# Mutating a minibinder against a ChrR-like cupin

The target is a ChrR-like cupin domain-containing protein from Enterobacterales.

Target sequence: MHKRTLASLHYENMPYDGVHYHILKRETPGHTALLKLDAGSRQPARFHPGWVKLMVLSGELKVDDQTLQPHEMLIIPANTAYTVQAITEVICLAISELDGAELAR

Starting binder sequence: DLDPSSVEFDVTLDGDIVSVWATDLDSDDPKFEEVARVSLDDFKAGNFTLDGFDDEIEAVYENNVATLTFKDFVIRLLLPQ

Co-folded model of the target and the binder:
Amino acid sequence: MHKRTLASLHYENMPYDGVHYHILKRETPGHTALLKLDAGSRQPARFHPGWVKLMVLSGELKVDDQTLQPHEMLIIPANTAYTVQAITEVICLAISELDGAELAR
Amino acid sequence: DLDPSSVEFDVTLDGDIVSVWATDLDSDDPKFEEVARVSLDDFKAGNFTLDGFDDEIEAVYENNVATLTFKDFVIRLLLPQ
């Protein structure tokens, strides 16, 4: 059983501006991460081999045409493209069913 | 060689230059590192390799999605716009 807090976490940079992450827990074959987005930042369209659950902890996050307020969750099916834009500074919990690559077949 | 199943991939496009990024989720300090930097044409054709993976890439490009098969693994990357 592990308690994690948001305070004083070290965030790594995504390969584009204003989007940062911290891996809370890796649960092979997936992971749980926190995303920290600067106000006005964007994550380009992407998708994942498994589902992703995004829960906004603070701020306002736009995912495609939907705006998420704190404590709202969006469940994104596998292989579904989505874009992310922070309206304000955002802290978001991201739970990914599957990491990177899949075994062929 | 890295285990592709423990690696998260991302892609960025700057003009006609595609960068592929990878982070090892099993690392104590996972950071995205550039593992390929190629022309858009070479990316779509699979005419590149990924640093840390010596295998040839088979690429299928359709509807802005590159499906890249290497080793015994498949990744699917959506090109930005």

All structures and effects described here come from prediction, not measurement, and real binding may differ.

## Around target Arg26 and Phe47

Step 1. Binder loop residue Ser6 only grazes target Arg26. Can you tell whether p.Ser6Asp improves or worsens predicted binding relative to the template, the best design so far?

Result: Neither; it looks neutral. Asp6 forms a salt bridge with Arg26, perhaps too exposed to solvent to add much. The starting design remains the template.

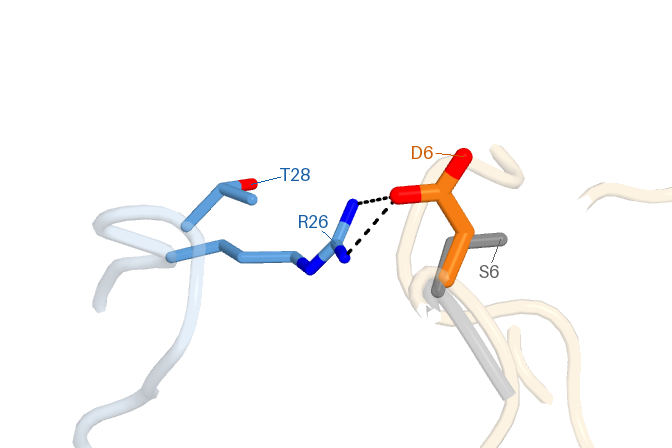
p.Ser6Asp near target Arg26 and Thr28, with the old side chain gray, the new one orange and target residues blue. Each close-up shows one of several predicted models, with close polar atoms joined by dashes; the text goes by what most predictions agree on, which may be fewer bonds.

Step 2. Arg76, in the binder's sixth strand, rests against target Phe47 and hydrogen-bonds to target Asn79. What does p.Arg76Phe do to predicted binding?

Result: It weakens binding greatly and is dropped. The variant cannot be placed reliably on the target. Phenylalanine cannot make that hydrogen bond, but the cause remains uncertain.

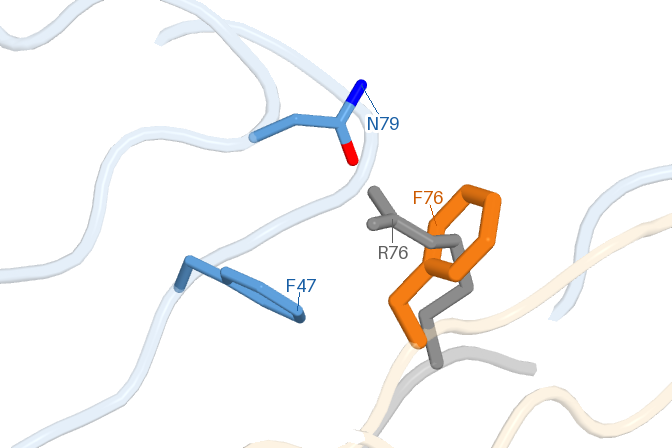
p.Arg76Phe laid onto the template's pose, beside target Phe47 and Asn79.

Step 3. Val65, in the binder's fifth strand, also touches target Phe47. Would swapping the template for the p.Val65Ile variant improve predicted binding?

Result: No, it is a lateral change, and Val65 stays. Isoleucine keeps the contact, suggesting that either branched hydrophobic residue suits this ring.

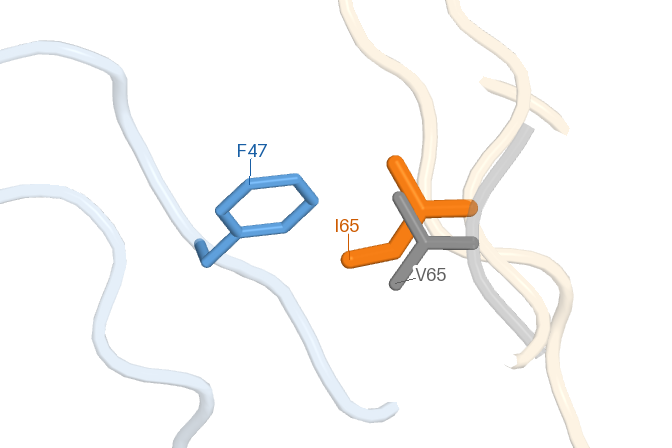
p.Val65Ile beside target Phe47.

Step 4. Binder loop residue Phe32 lies against target Met14, Pro15 and Tyr21, while binder Arg76 meets target Phe47 and Asn79. Does p.Phe32Tyr + p.Arg76Lys favor or disfavor binding in the model?

Result: It disfavors binding, and neither mutation is kept. Both are chemically conservative, yet no dependable pose emerges, and their effects cannot be separated.

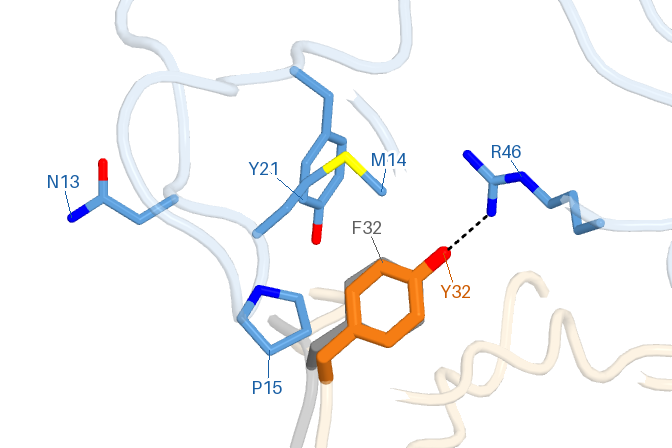
p.Phe32Tyr with target Asn13, Met14, Pro15, Tyr21 and Arg46.

## The first strand and its surroundings

Step 5. Val7, in the binder's first strand, brushes target Gly100 and Ala101. Can you tell whether p.Val7Pro improves or worsens predicted binding?

Result: It worsens it sharply and is rejected. The binder's placement becomes uncertain. Proline lacks a backbone NH and restricts the chain, so it probably distorts the strand.

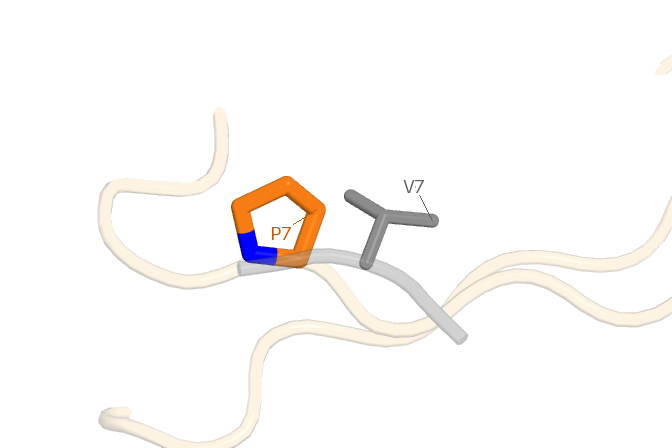
p.Val7Pro, with no target residue close enough to be drawn.

Step 6. Asp10, in the same binder strand, touches target Pro15, hydrogen-bonds to Tyr16 and forms a salt bridge with Arg46. What does p.Asp10His do to predicted binding?

Result: It strengthens binding, and this variant becomes the template. His10 hydrogen-bonds to Tyr16 and Arg46 and lies against both, as well as Met14 and Pro15. The backbone of binder Phe9 also bonds to Arg46. A ring offering both surface contact and hydrogen bonds apparently outweighs the lost salt bridge.

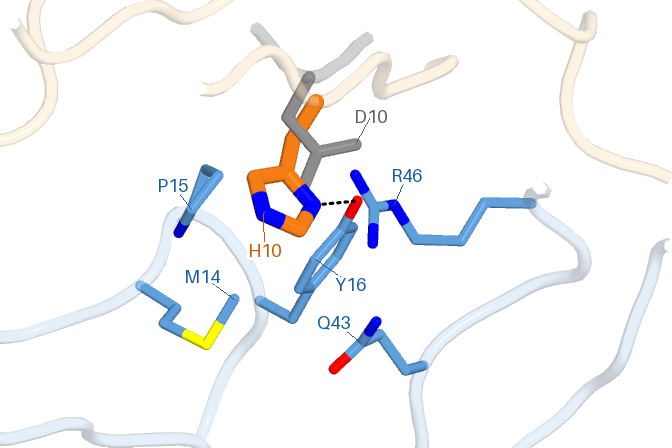
p.Asp10His among target Met14, Pro15, Tyr16, Gln43 and Arg46.

Step 7. Binder loop residue Asp26 forms a salt bridge with target Arg26. Would adopting p.Asp26Ser improve predicted binding?

Result: No, it is a sideways move, so Asp26 stays. Ser26 hardly reaches the arginine. As in step 1, charge pairing here seems to count for little.

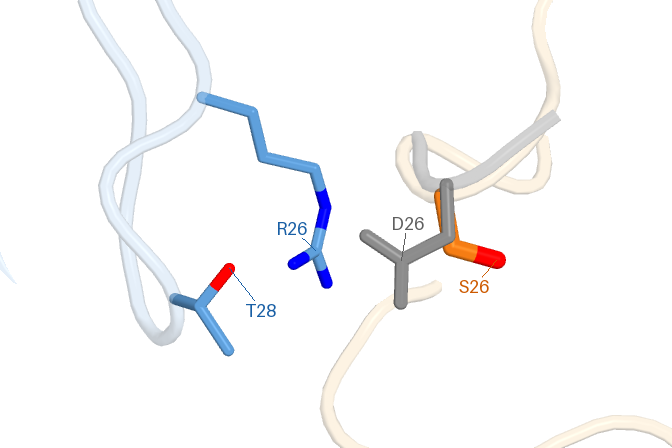
p.Asp26Ser near target Arg26 and Thr28.

Step 8. Binder Val7 now shares a backbone hydrogen bond with target Gly100, and Thr23, in the binder's second strand, skims target Tyr21. Does p.Val7Thr + p.Thr23Leu favor or disfavor predicted binding?

Result: It favors binding, and both mutations enter the template. Thr7, branched like valine, keeps the backbone bond, while Leu23 settles against Tyr21. Binder Pro4 gains a backbone bond to target Ala101, and binder Glu8 hydrogen-bonds to target His31. Leucine plausibly covers the aromatic ring better, but neither mutation is tested alone.

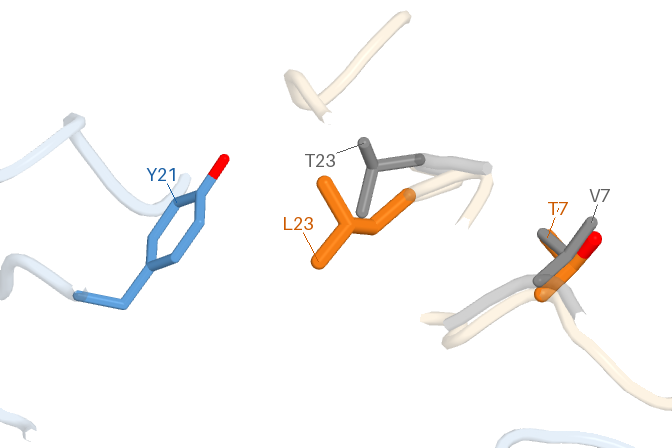
p.Val7Thr + p.Thr23Leu, with target Tyr21.

Step 9. Binder Phe32 touches target Met14, Pro15 and Tyr21, and Leu78, in the binder's sixth strand, touches target Ala45, Arg46 and Phe47. Can you tell whether p.Phe32Tyr + p.Leu78Tyr improves or worsens modelled binding?

Result: It worsens it substantially, and the template stands. Both tyrosines keep those contacts and Tyr78 reaches target Ala81, but binder Pro4 loses its backbone bond. Extra bulk or polarity may fit poorly at either site; the contacts do not settle which.

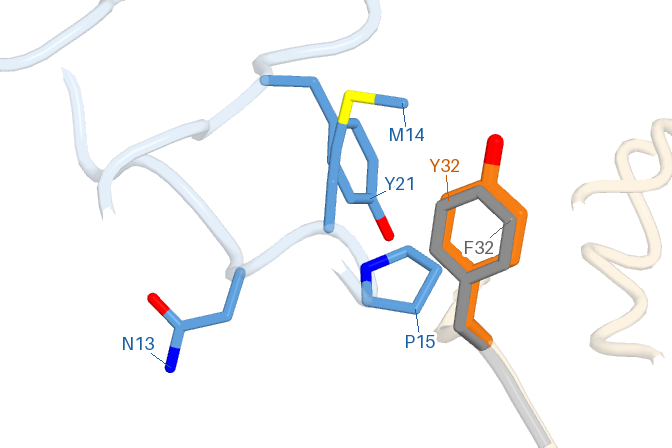
p.Phe32Tyr beside target Asn13, Met14, Pro15 and Tyr21.

Step 10. Phe9, in the binder's first strand, leans on target Gly100 and hydrogen-bonds through its backbone to target Arg46. What does p.Phe9Leu do to predicted binding?

Result: It strengthens binding and joins the template. Leu9 keeps the Arg46 bond but leaves Gly100, which gains a backbone bond with binder Ser5. The smaller side chain may let the two backbones fit together better.

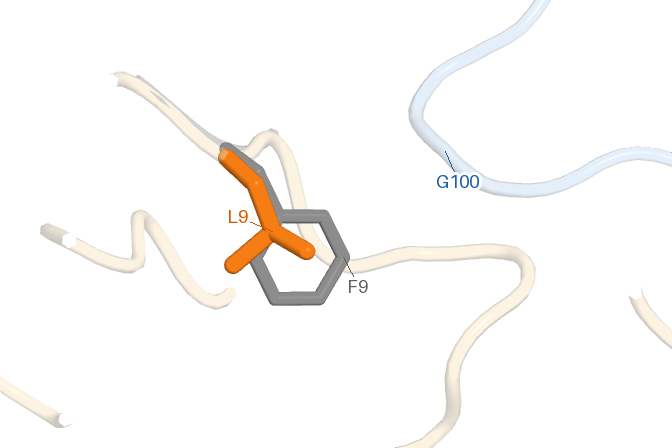
p.Phe9Leu near target Gly100.

Step 11. Binder loop residue Leu25 sits against target His31 and Asp99, its backbone bonded to target Arg26. Would switching to p.Leu25Glu improve predicted binding?

Result: No, it is a setback, and Leu25 stays. Glu25 keeps the backbone bond but loses His31 and brings negative charge close to Asp99. Repulsion is a likely cause, and the bonds from binder Ser5 to Gly100 and binder Glu8 to His31 also disappear.

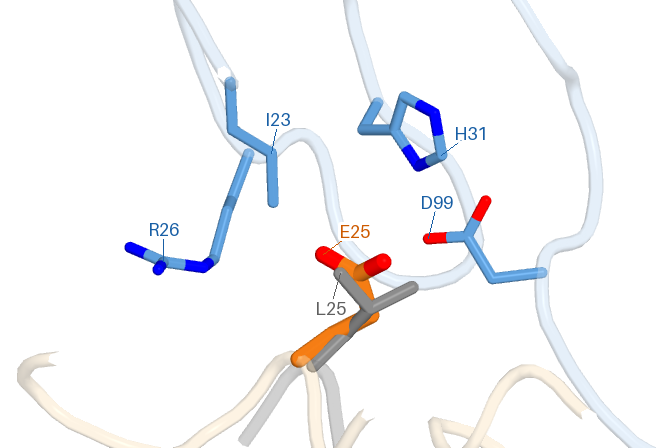
p.Leu25Glu among target Ile23, Arg26, His31 and Asp99.

Step 12. In the current template, binder Thr7 lightly touches target Asp99 and Gly100, while binder His10 contacts and hydrogen-bonds to target Tyr16 and Arg46. Does p.Thr7Ser + p.His10Ala favor or disfavor predicted binding?

Result: It disfavors binding and is discarded. Ser7 remains peripheral, and Ala10 loses the hydrogen bonds and scarcely reaches either partner. Given step 6, removing histidine is the likelier cause, though serine may contribute.

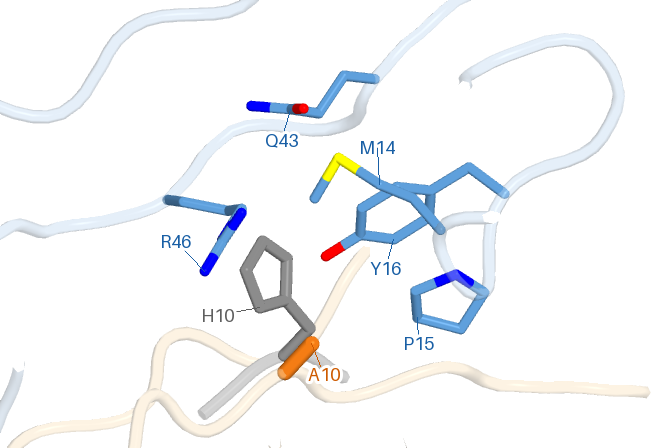
p.His10Ala with target Met14, Pro15, Tyr16, Gln43 and Arg46.

## The sixth strand and the binder's loops

Step 13. Binder loop residue Lys31 makes glancing contact with target Glu12 and Tyr21, and binder Arg76 now touches only target Phe47. Can you tell whether p.Lys31Asp + p.Arg76Ala improves or worsens predicted binding?

Result: It worsens it greatly, and neither is retained. Asp31 puts like charge near Glu12. Ala76 still meets Phe47, but the backbone bonds from binder Pro4 and Asp72 to target Ala101 and Ala104 vanish. Repulsion, the shortened side chain or both could be responsible.

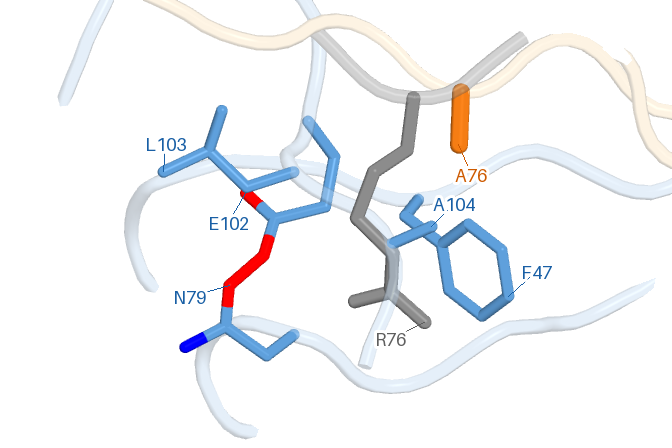
p.Arg76Ala with target Phe47, Asn79, Glu102, Leu103 and Ala104.

Step 14. Binder loop residue Ser27 hydrogen-bonds through its backbone to target Arg26. What does p.Ser27Asp do to predicted binding?

Result: Nothing notable; binding holds steady and the template is unchanged. Asp27 makes the same bond, presumably because it does not depend on the side chain.

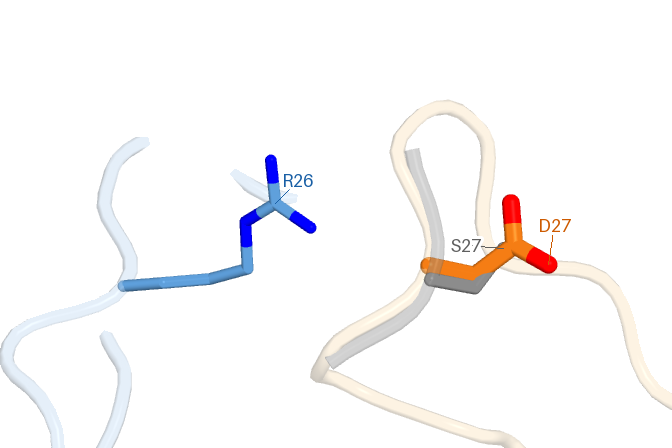
p.Ser27Asp beside target Arg26.

Step 15. Binder Phe32 still covers target Met14, Pro15 and Tyr21. Val74, in the binder's sixth strand, touches target Ala104 and pairs its backbone with target Glu102. Would replacing the template with p.Phe32Tyr + p.Val74Thr improve predicted binding?

Result: No, it is a setback and is set aside. Tyr32 keeps its neighbors, while the more polar Thr74 keeps the backbone bond but loses Ala104. Every variant carrying Tyr32 has fared worse, which casts suspicion on its hydroxyl, but each also carries another mutation.

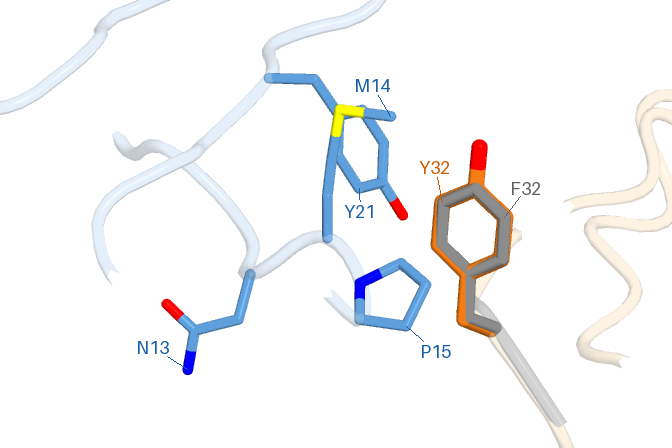
p.Phe32Tyr near target Asn13, Met14, Pro15 and Tyr21.

Step 16. Binder Arg76 rests against target Phe47. Does p.Arg76Tyr favor or disfavor predicted binding?

Result: It does neither, so arginine stays. Tyr76 keeps the contact, although binder Val74 loses its hold on target Glu102 and Ala104. An aromatic ring can therefore be tolerated here. The contrast with step 2 may reflect tyrosine's hydroxyl or the changed template.

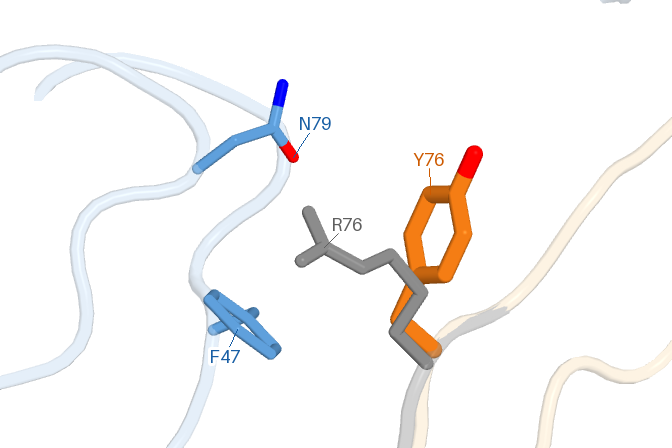
p.Arg76Tyr beside target Phe47 and Asn79.

Step 17. Binder loop residue Phe73 lies against target Ala101 and Leu103. Can you tell whether p.Phe73Asp improves or worsens predicted binding?

Result: Neither; it looks neutral and is not carried forward. Asp73 keeps Ala101 but loses Leu103, suggesting that this hydrophobic contact contributes little.

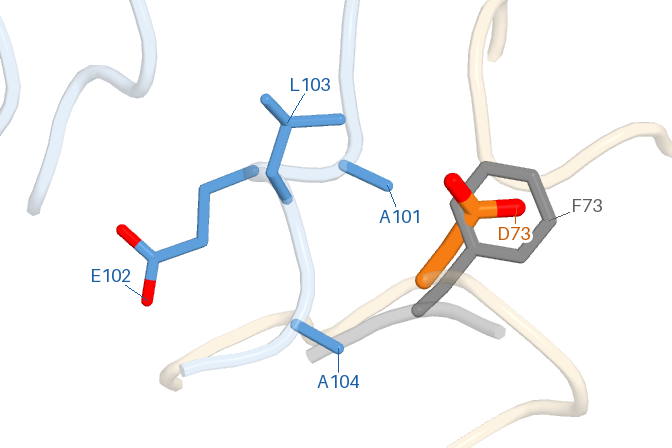
p.Phe73Asp with target Ala101, Glu102, Leu103 and Ala104.

## The interface as a whole

The best design is the template from step 10, carrying p.Val7Thr + p.Phe9Leu + p.Asp10His + p.Thr23Leu. Its modelled interface is confident, and it is predicted to bind far better than the starting design.

Final binder sequence: DLDPSSTELHVTLDGDIVSVWALDLDSDDPKFEEVARVSLDDFKAGNFTLDGFDDEIEAVYENNVATLTFKDFVIRLLLPQ

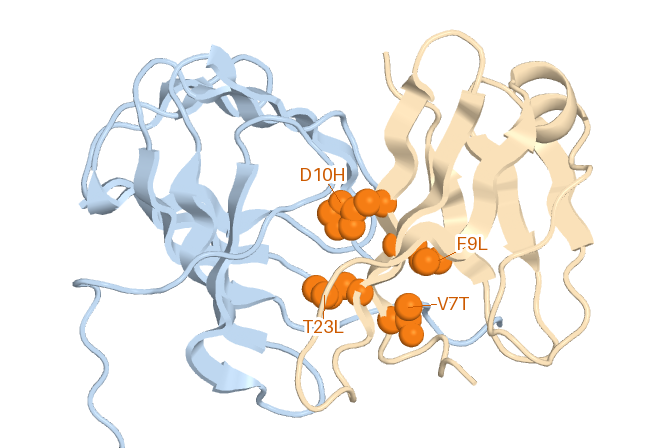
The final complex, with the target pale blue, the binder pale orange and side chains that differ from the start as orange spheres.

The predictions favor histidine at binder position 10, where it contacts and hydrogen-bonds to target Tyr16 and Arg46, and leucine over phenylalanine at 9. Thr7 and Leu23 are favored as a pair. Binder Glu8 links target Arg46 and His31, while backbone bonds from binder positions 4, 5, 8, 72 and 74 hold the target stretch from Asp99 to Ala104.

The favored design also keeps hydrophobic side chains on the target: Leu23 and Phe32 at Tyr21, Trp21 and Phe32 at Pro15, Leu25 at His31, and Val65 and Leu78 at Phe47. Position 76 accepts arginine or tyrosine, both large and able to hydrogen-bond.

The predictions argue against proline at binder position 7, glutamate at 25 and, on the starting design, phenylalanine at 76. Tyrosine at 32 and aspartate at 31 are suspect, though seen only alongside other mutations. Adding or removing acidic side chains near target Arg26, at binder positions 6, 26 and 27, makes little predicted difference.